User: The target is a bacterial response regulator.

Target sequence: MGKGNILLVDDEEIVLVGWREELKSAGYTVRTASNPQKAIDMVREEKPDIVFTDLAMPKMDGVEVCRQIKAIYPDTEVVFVSGHPQEIEVHLMDFVNAGGRDEYLRKPLLENELIEVTEKICRELNRAGRVSDQSRNKPIDQ

Starting minibinder: MNLNKKEKKEFRAIIAKLKAILEGMKEIAYKIFDEKDEKAEKKAKGEKGLEEKEEEIDKVKDPVYFVLYKMQAAIGWFENAVERAN

The two are predicted to dock like this:
């Protein structure tokens, strides 16, 4: 049923709705979080394969979100999304040191860019030996 | 496509107006749907079927938000096209 399990984190709800519809139409299972703490709680409930997170959110920045997600599931890929080139230059190294990918996305995303990046990362996860998409929704012994 | 500095300035002015209109539309939509969510949440605390009421609001809200998202993305693409034109 699912090509992968995606969590979208952004404080702007129209972005969450738009991205969710794009990924769902491409066959992904998608959850959304409008704040960092909800995102962390949702990761604890069920492991995502990929998390896309905005950097600049109230109360907790995307670097800290990435650090906490990687502490829970080191295998979850975390991708930084930003509309501000200054944030990227200042924070990219910290994000990578926290375990995030050095590939980042710049808003506004190009048409199909979210789907294409998601497919690329999912192919990388498959080559690294992750279990099938259907069996990865919940760990058997957890 | 080649645009001179005066032409780019004219497009930037139009884009700024579009962005301001979009922000107003987003503000109105968020206020309306945030208020509806809050009222539904308060009323349903003593009622069964809370999940169904939230789904009904989402069925109206999601199409509106999807259109707003598309408008925001299109304005961004327009802006990128103008800035790439030398």
């Amino acid at each position: 049923m699912g090509k992968g399990n995606i969590l979208l984190v952004d404080d702007e709800e129209i972005v969450l709705v738009g991205w969710r519809e794009e990924l769902k139409s491409a066959g992904y299972t998608v959850r959304t979080a409008s704040n960092p703490q909800k995102a962390i709680d949702m990761v604890r409930e069920e492991k995502p394969d990929i998390v896309f997170t905005d950097l600049a959110m109230p109360k907790m920045d995307g670097v800290e979100v990435c650090r906490q997600i990687k502490a829970i599931y080191p295998d979850t890929e975390v991708v930084f999304v930003s509309g501000h080139p200054q944030e990227i230059e200042v924070h990219l190294m910290d994000f990578v040191n926290a375990g995030g990918r050095d590939e980042y996305l710049r808003k506004p995303l190009l048409e199909n860019e979210l789907i294409e990046v998601t497919e690329k990362i999912c192919r990388e996860l498959n080559r690294a030996g992750r279990v099938s998409d259907q069996s990865r929704n919940k760990p058997i012994d957890q | 496509m080649n645009l001179n500095k005066k032409e780019k300035k004219e497009f930037r002015a139009i884009i700024a107006k579009l962005k301001a209109i979009l922000e107003g539309m987003k503000e109105i939509a968020y206020k309306i749907f945030d208020e509806k969510d809050e009222k539904a949440e308060k009323k349903a605390k003593g009622e069964k079927g809370l999940e169904e009421k939230e789904e009904e609001i989402d069925k109206v809200k999601d199409p509106v938000y999807f259109v707003l998202y598309k408008m925001q993305a299109a304005i961004g693409w327009f802006e990128n096209a103008v800035e790439r034109a030398n």

Model: All structures and binding outcomes here are predictions, with no experiment behind them.

User: What happens with Phe66Val in the binder?

Model: Phe66, on the binder's second helix, rests against target Gly18 and Glu21. Predicted binding is greatly reduced, and the starting design remains the parent. No reliable bound arrangement emerges. Glycine leaves room on a helix surface, and this parent may depend on the large ring to cover it.

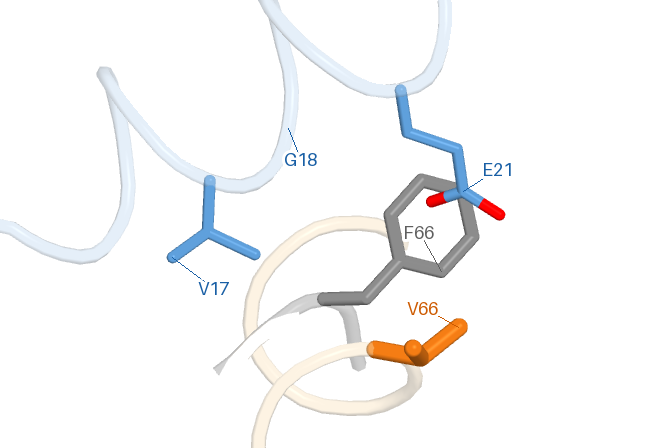
Phe66Val, with the old side chain in gray, the new one in orange, and target Val17, Gly18 and Glu21 in blue. Throughout, dashed lines are the polar contacts of just the one model drawn; the discussion ignores those that don't recur across predictions.

User: What about Lys61Tyr?

Model: Lys61, also on the second helix, forms a salt bridge with target Glu13. The replacement reduces predicted binding and leaves the binder's placement uncertain. A neutral tyrosine cannot pair charges with the glutamate, which is the likely cost.

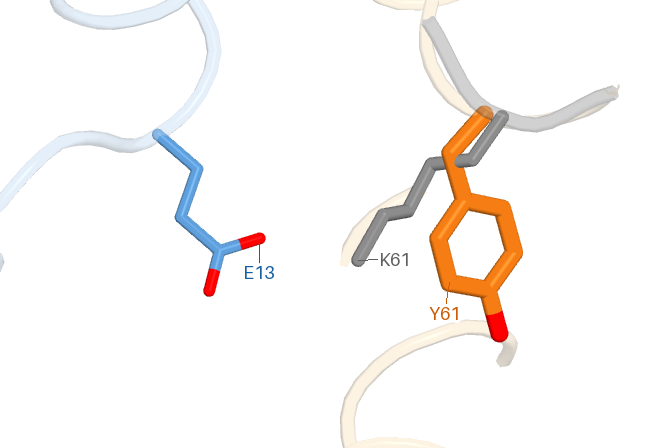
Lys61Tyr beside target Glu13.

User: How does Lys17Glu + Phe66Val fare?

Model: Binder Lys17, on the first helix, has no stable target contact, while Phe66 meets target Gly18 and Glu21. Predicted binding is sharply reduced, with no dependable complex. Phe66Val alone does the same, so Lys17Glu offers no evident rescue.

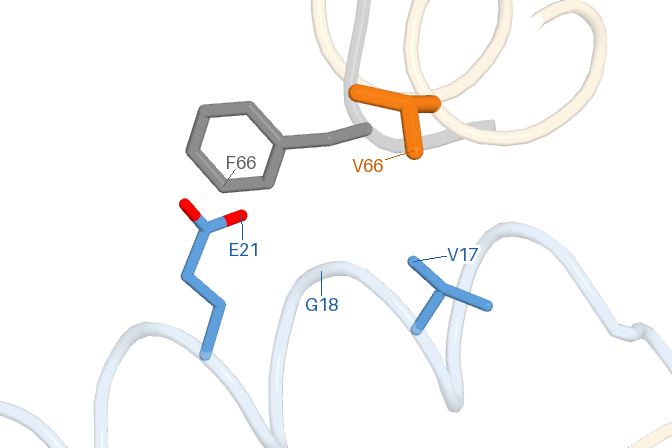
Phe66Val near target Val17, Gly18 and Glu21.

User: And Phe66Met + Tyr69Ala?

Model: Phe66 covers target Gly18 and Glu21. One turn along, Tyr69 lies against target Ile14, Gly18 and Trp19 and hydrogen-bonds to Glu22. The pair greatly reduces predicted binding, and the new contacts cannot be assigned. Removing two neighboring rings probably strips away much of the packing surface, though their shares cannot be separated.

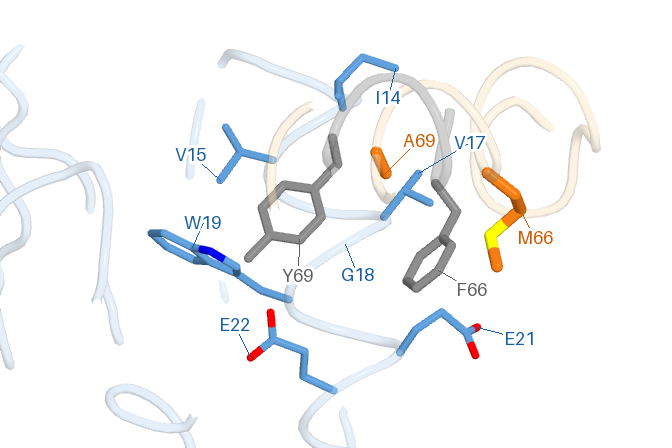
Phe66Met + Tyr69Ala facing target Ile14, Gly18, Trp19, Glu21 and Glu22.

User: What does Trp77Tyr do?

Model: Trp77, farther along the second helix, hydrogen-bonds to the backbone of Leu109 in a target loop. Predicted binding is reduced. Tyrosine keeps that bond and adds packing against target Leu110, so the contacts do not explain the decline.

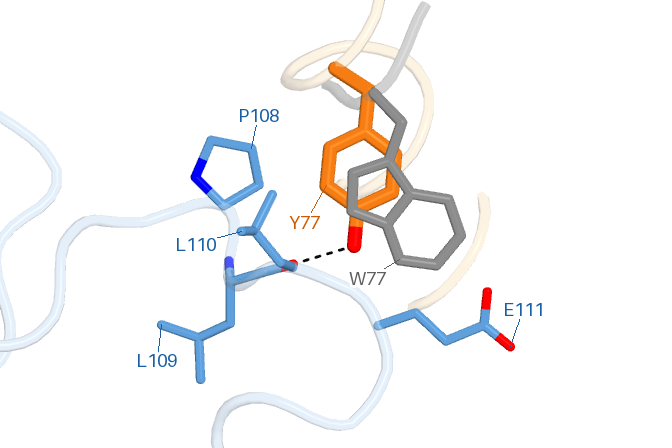
Trp77Tyr beside target Pro108, Leu109, Leu110 and Glu111.

User: And Trp77Met, at the same position?

Model: The parent's tryptophan bonds to the backbone of target Leu109, and this replacement also reduces predicted binding. Methionine only grazes target Glu111, although binder Tyr69 gains packing against target Glu22. The new side chain cannot donate a hydrogen bond, which may contribute, but the tyrosine variant shows that keeping the bond is not enough.

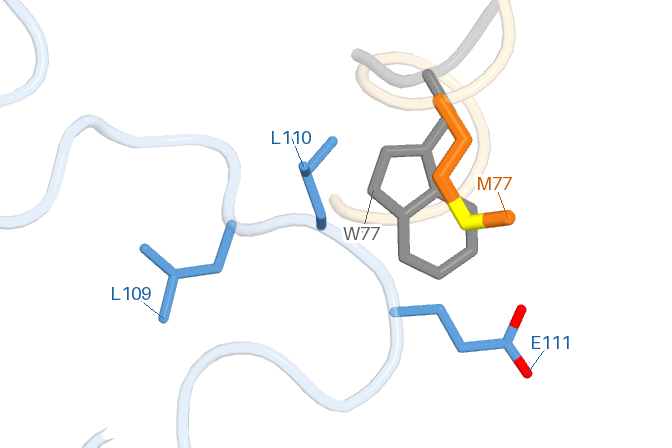
Trp77Met beside target Leu109, Leu110 and Glu111.

User: What comes of Gln72Arg?

Model: Gln72, on the second helix, sits against target Ile14. With arginine, predicted binding is reduced and no clear docking is found. Although the target is acidic nearby, a longer, charged side chain may fit poorly beside the isoleucine.

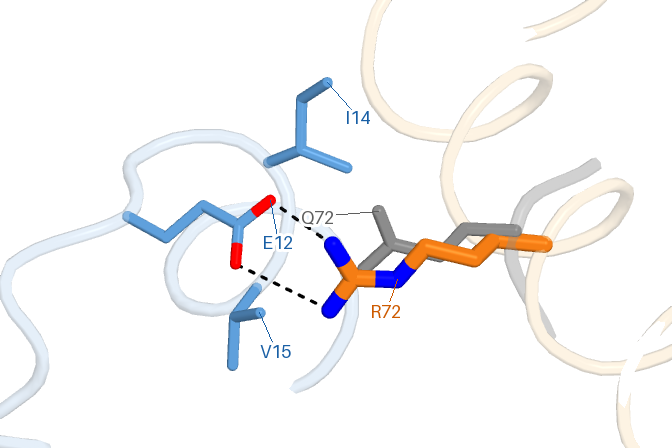
Gln72Arg near target Glu12, Ile14 and Val15.

User: How about Tyr30His?

Model: Tyr30 reaches from the first helix to lie against target Ile14 and hydrogen-bond to its backbone. This variant has reduced predicted binding and no trustworthy bound structure. The shorter histidine may be unable to supply both the packing and the bond.

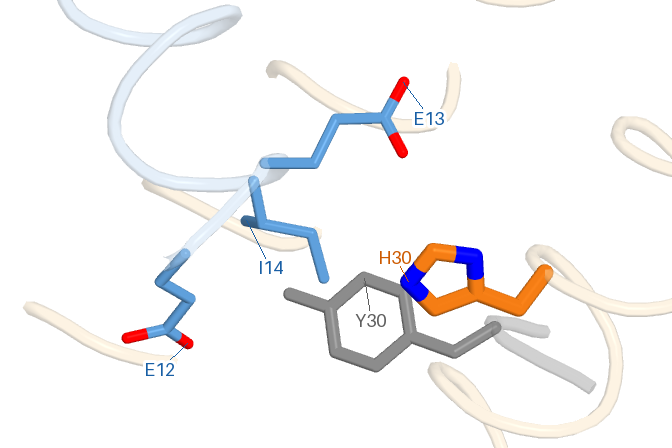
Tyr30His near target Glu12, Glu13 and Ile14.

User: What is the effect of Leu68Lys?

Model: Leu68, on the second helix, is another of the residues surrounding target Ile14. Predicted binding is strongly reduced, and the binder finds no settled position. Lysine probably puts a charge into a hydrophobic contact, where shedding its water is costly.

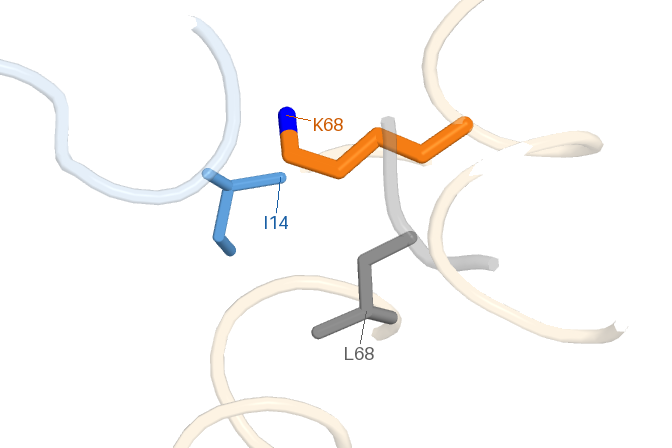
Leu68Lys beside target Ile14.

User: And Tyr65Asn + Tyr69Phe?

Model: Tyr65 lies across target Glu13, Ile14 and Val17. Tyr69 touches target Ile14, Gly18 and Trp19 and hydrogen-bonds to Glu22. Together the replacements reduce predicted binding by a wide margin, leaving no credible complex. The lost ring at 65, the lost hydroxyl at 69, or both could be responsible.

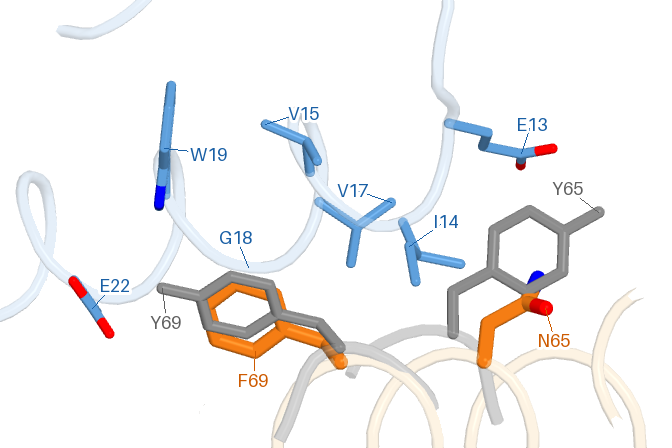
Tyr65Asn + Tyr69Phe facing target Glu13, Ile14, Val17, Gly18, Trp19 and Glu22.

User: What does Tyr30Gln give?

Model: Tyr30 contacts target Ile14 through both packing and a backbone hydrogen bond. Predicted binding is reduced. Glutamine merely brushes Ile14, and binder Gln72 loses its own packing there. This suggests that the rigid ring helps organize the group around the isoleucine, a job a flexible amide does less well.

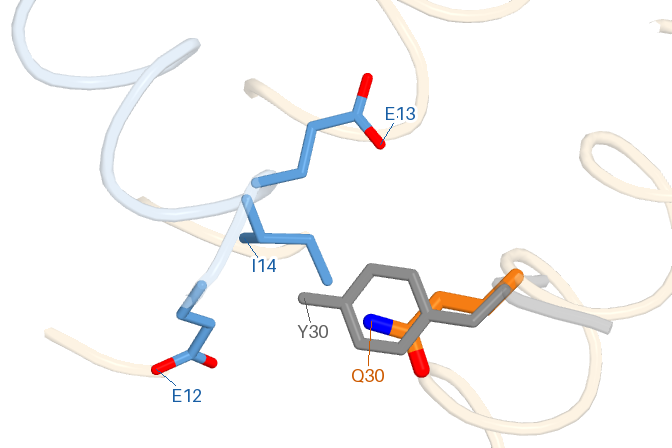
Tyr30Gln near target Glu12, Glu13 and Ile14.

User: What about Ala73Asn + Trp77Tyr?

Model: Ala73, on the second helix, makes no lasting target contact, while Trp77 bonds to the backbone of target Leu109. Predicted binding is improved, and this variant becomes the parent. Both new residues rest against target Pro108, Tyr77 keeps the backbone bond, and binder Tyr69 gains packing against target Glu22. Since Trp77Tyr alone is unfavorable, Asn73 makes the difference here, perhaps by broadening the hold on the loop. Its effect without Tyr77 is unknown.

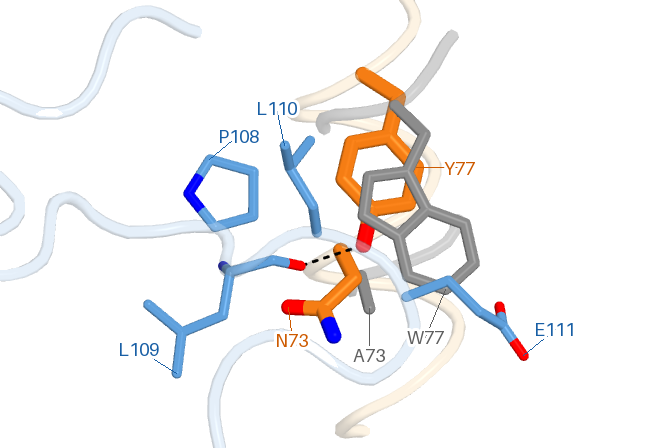
Ala73Asn + Trp77Tyr beside target Pro108, Leu109, Leu110 and Glu111.

User: How does Tyr30Asp + Asn73Ala compare with that parent?

Model: Tyr30 touches target Ile14 and bonds to its backbone, and Asn73 meets target Pro108. Predicted binding is greatly reduced, with no reliable placement. The earlier Trp77Tyr variant still docks with Ala73, which suggests that aspartate adds harm of its own. It removes the ring and brings negative charge toward target Glu12 and Glu13.

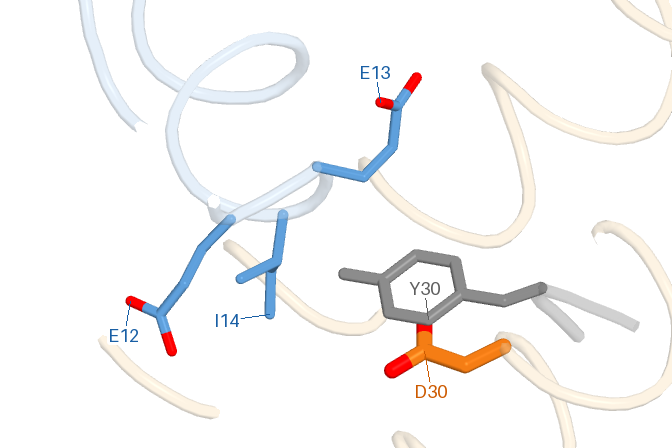
Tyr30Asp near target Glu12, Glu13 and Ile14.

User: And Tyr30Lys + Tyr65Trp?

Model: Both tyrosines flank target Ile14, with Tyr30 bonding to its backbone and Tyr65 also reaching target Glu13 and Val17. The result is a large reduction in predicted binding and an unresolved interface. Lysine may be a poor substitute for the ring despite its suitable charge, or tryptophan may crowd the target helix. This variant cannot tell the two apart.

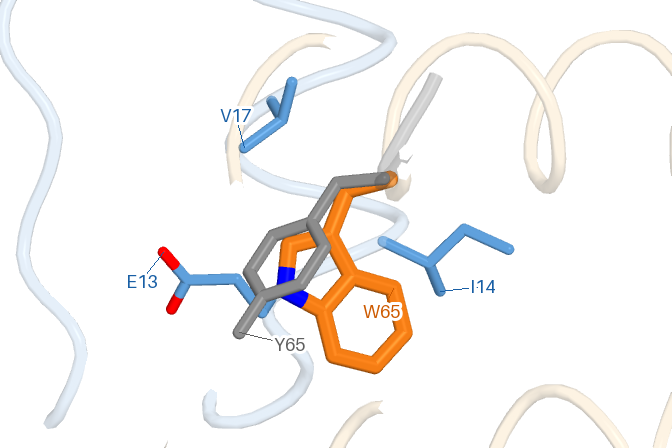
Tyr65Trp facing target Glu13, Ile14 and Val17.

User: What does Phe66Val do in the current parent?

Model: Phe66 still lies against target Gly18 and Glu21. This time predicted binding is improved, and Val66 joins Asn73 and Tyr77 in the parent. Valine touches only Glu21. Binder Tyr30 gains packing against target Glu13, binder Tyr69 loses its packing against target Glu22, and binder Glu23 comes near the like-charged target Glu12. These shifts do not clearly explain the reversal. Possibly the added loop contacts make the ring dispensable and let a smaller residue sit better.

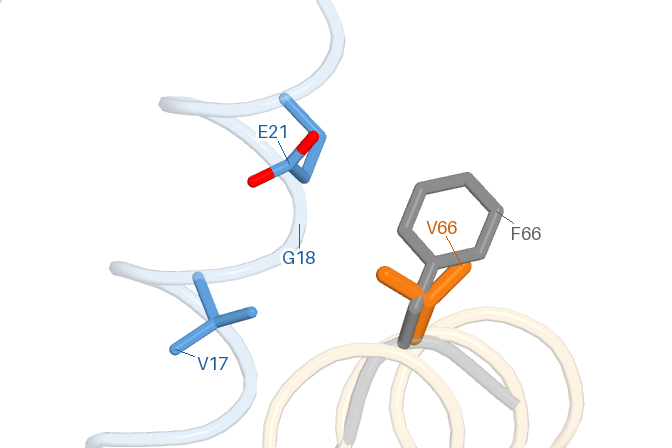
Phe66Val beside target Val17, Gly18 and Glu21.

User: How does Val67Ile + Gln72Met turn out?

Model: Val67, on the second helix, has no consistent target contact. In this parent, Gln72 hydrogen-bonds to target Glu12 as well as touching Ile14. Predicted binding is sharply reduced, and no convincing complex forms. Losing the amide's hydrogen bond is a plausible cause, but isoleucine could also disturb the binder's own packing.

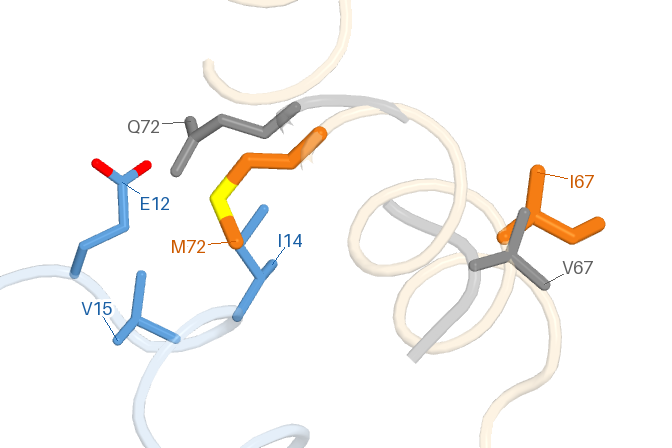
Val67Ile + Gln72Met with target Glu12, Ile14 and Val15.

User: What about Asn2Lys?

Model: Asn2 sits in a loop at the binder's N-terminus and makes no stable contact with the target. Lysine there greatly reduces predicted binding and leaves the docking uncertain. The interface contacts offer no explanation.

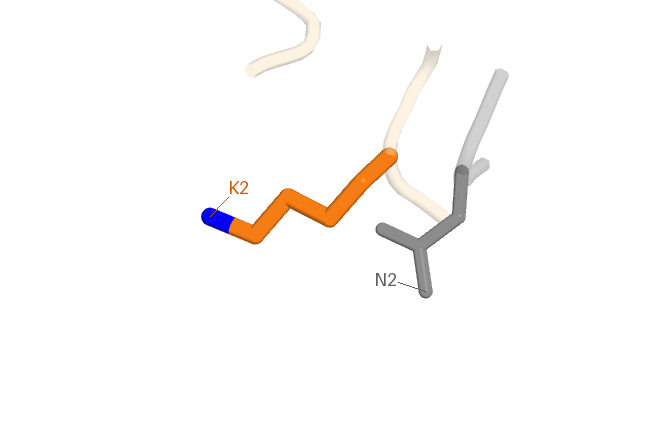
Asn2Lys, with no target residue near enough to draw.

User: And Lys53Leu?

Model: Lys53, on the second helix, has no persistent target contact. Predicted binding is improved, so the replacement is carried forward. Leucine makes no such contact either. It might stabilize the binder's fold, but the contacts do not establish a cause.

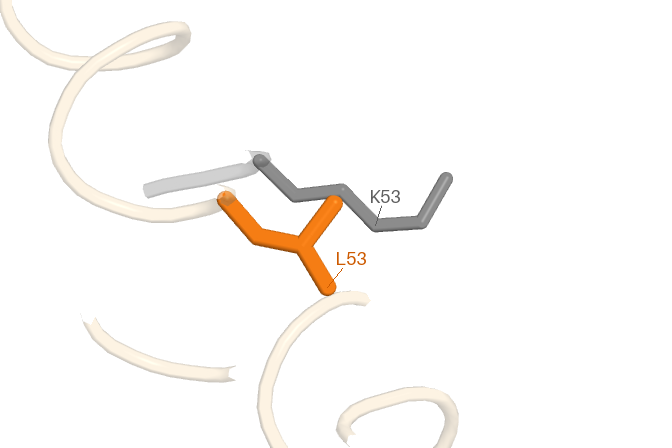
Lys53Leu, with no target residue near enough to draw.

User: Which design is best overall?

Model: The one carrying Lys53Leu + Phe66Val + Ala73Asn + Trp77Tyr. Its predicted binding is greatly improved over the start, and its interface is modelled with confidence.

Final sequence: MNLNKKEKKEFRAIIAKLKAILEGMKEIAYKIFDEKDEKAEKKAKGEKGLEELEEEIDKVKDPVYVVLYKMQNAIGYFENAVERAN

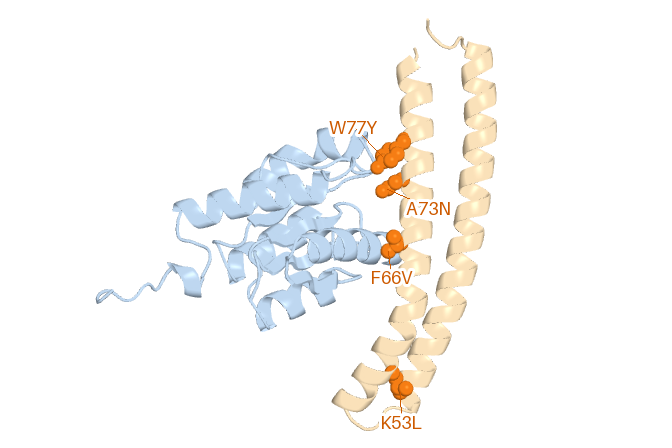
The whole final complex, with the target in pale blue, the binder in pale orange, and side chains that differ from the start as orange spheres.

User: What does this target want from a binder?

Model: The predictions favor enclosing target Ile14, which is met by binder Lys26, Tyr30, Tyr65, Leu68, Tyr69 and Gln72. Tyrosine is preferred at 30, where it combines packing with backbone hydrogen bonds, as are a hydrophobic leucine at 68 and a neutral amide at 72. The tyrosines at 65 and 69 spread along the target helix and look worth keeping, though that evidence comes only from paired replacements.

Around this core, the modelled interface pairs charges: binder Lys26 with target Glu12, binder Lys61 with target Glu13, and binder Asp62 with target Arg20. At the target's Pro108 and Leu109 loop, the predictions favor Asn73 and Tyr77 together. A small valine at 66 is favored only with that pair present, and phenylalanine is preferred without it.

The predictions argue against shrinking the rings around target Ile14, introducing charge at binder positions 30, 68 or 72, and giving up the lysine at 61. They also favor Leu53 and Asn2 in the binder, for reasons the contacts do not reveal.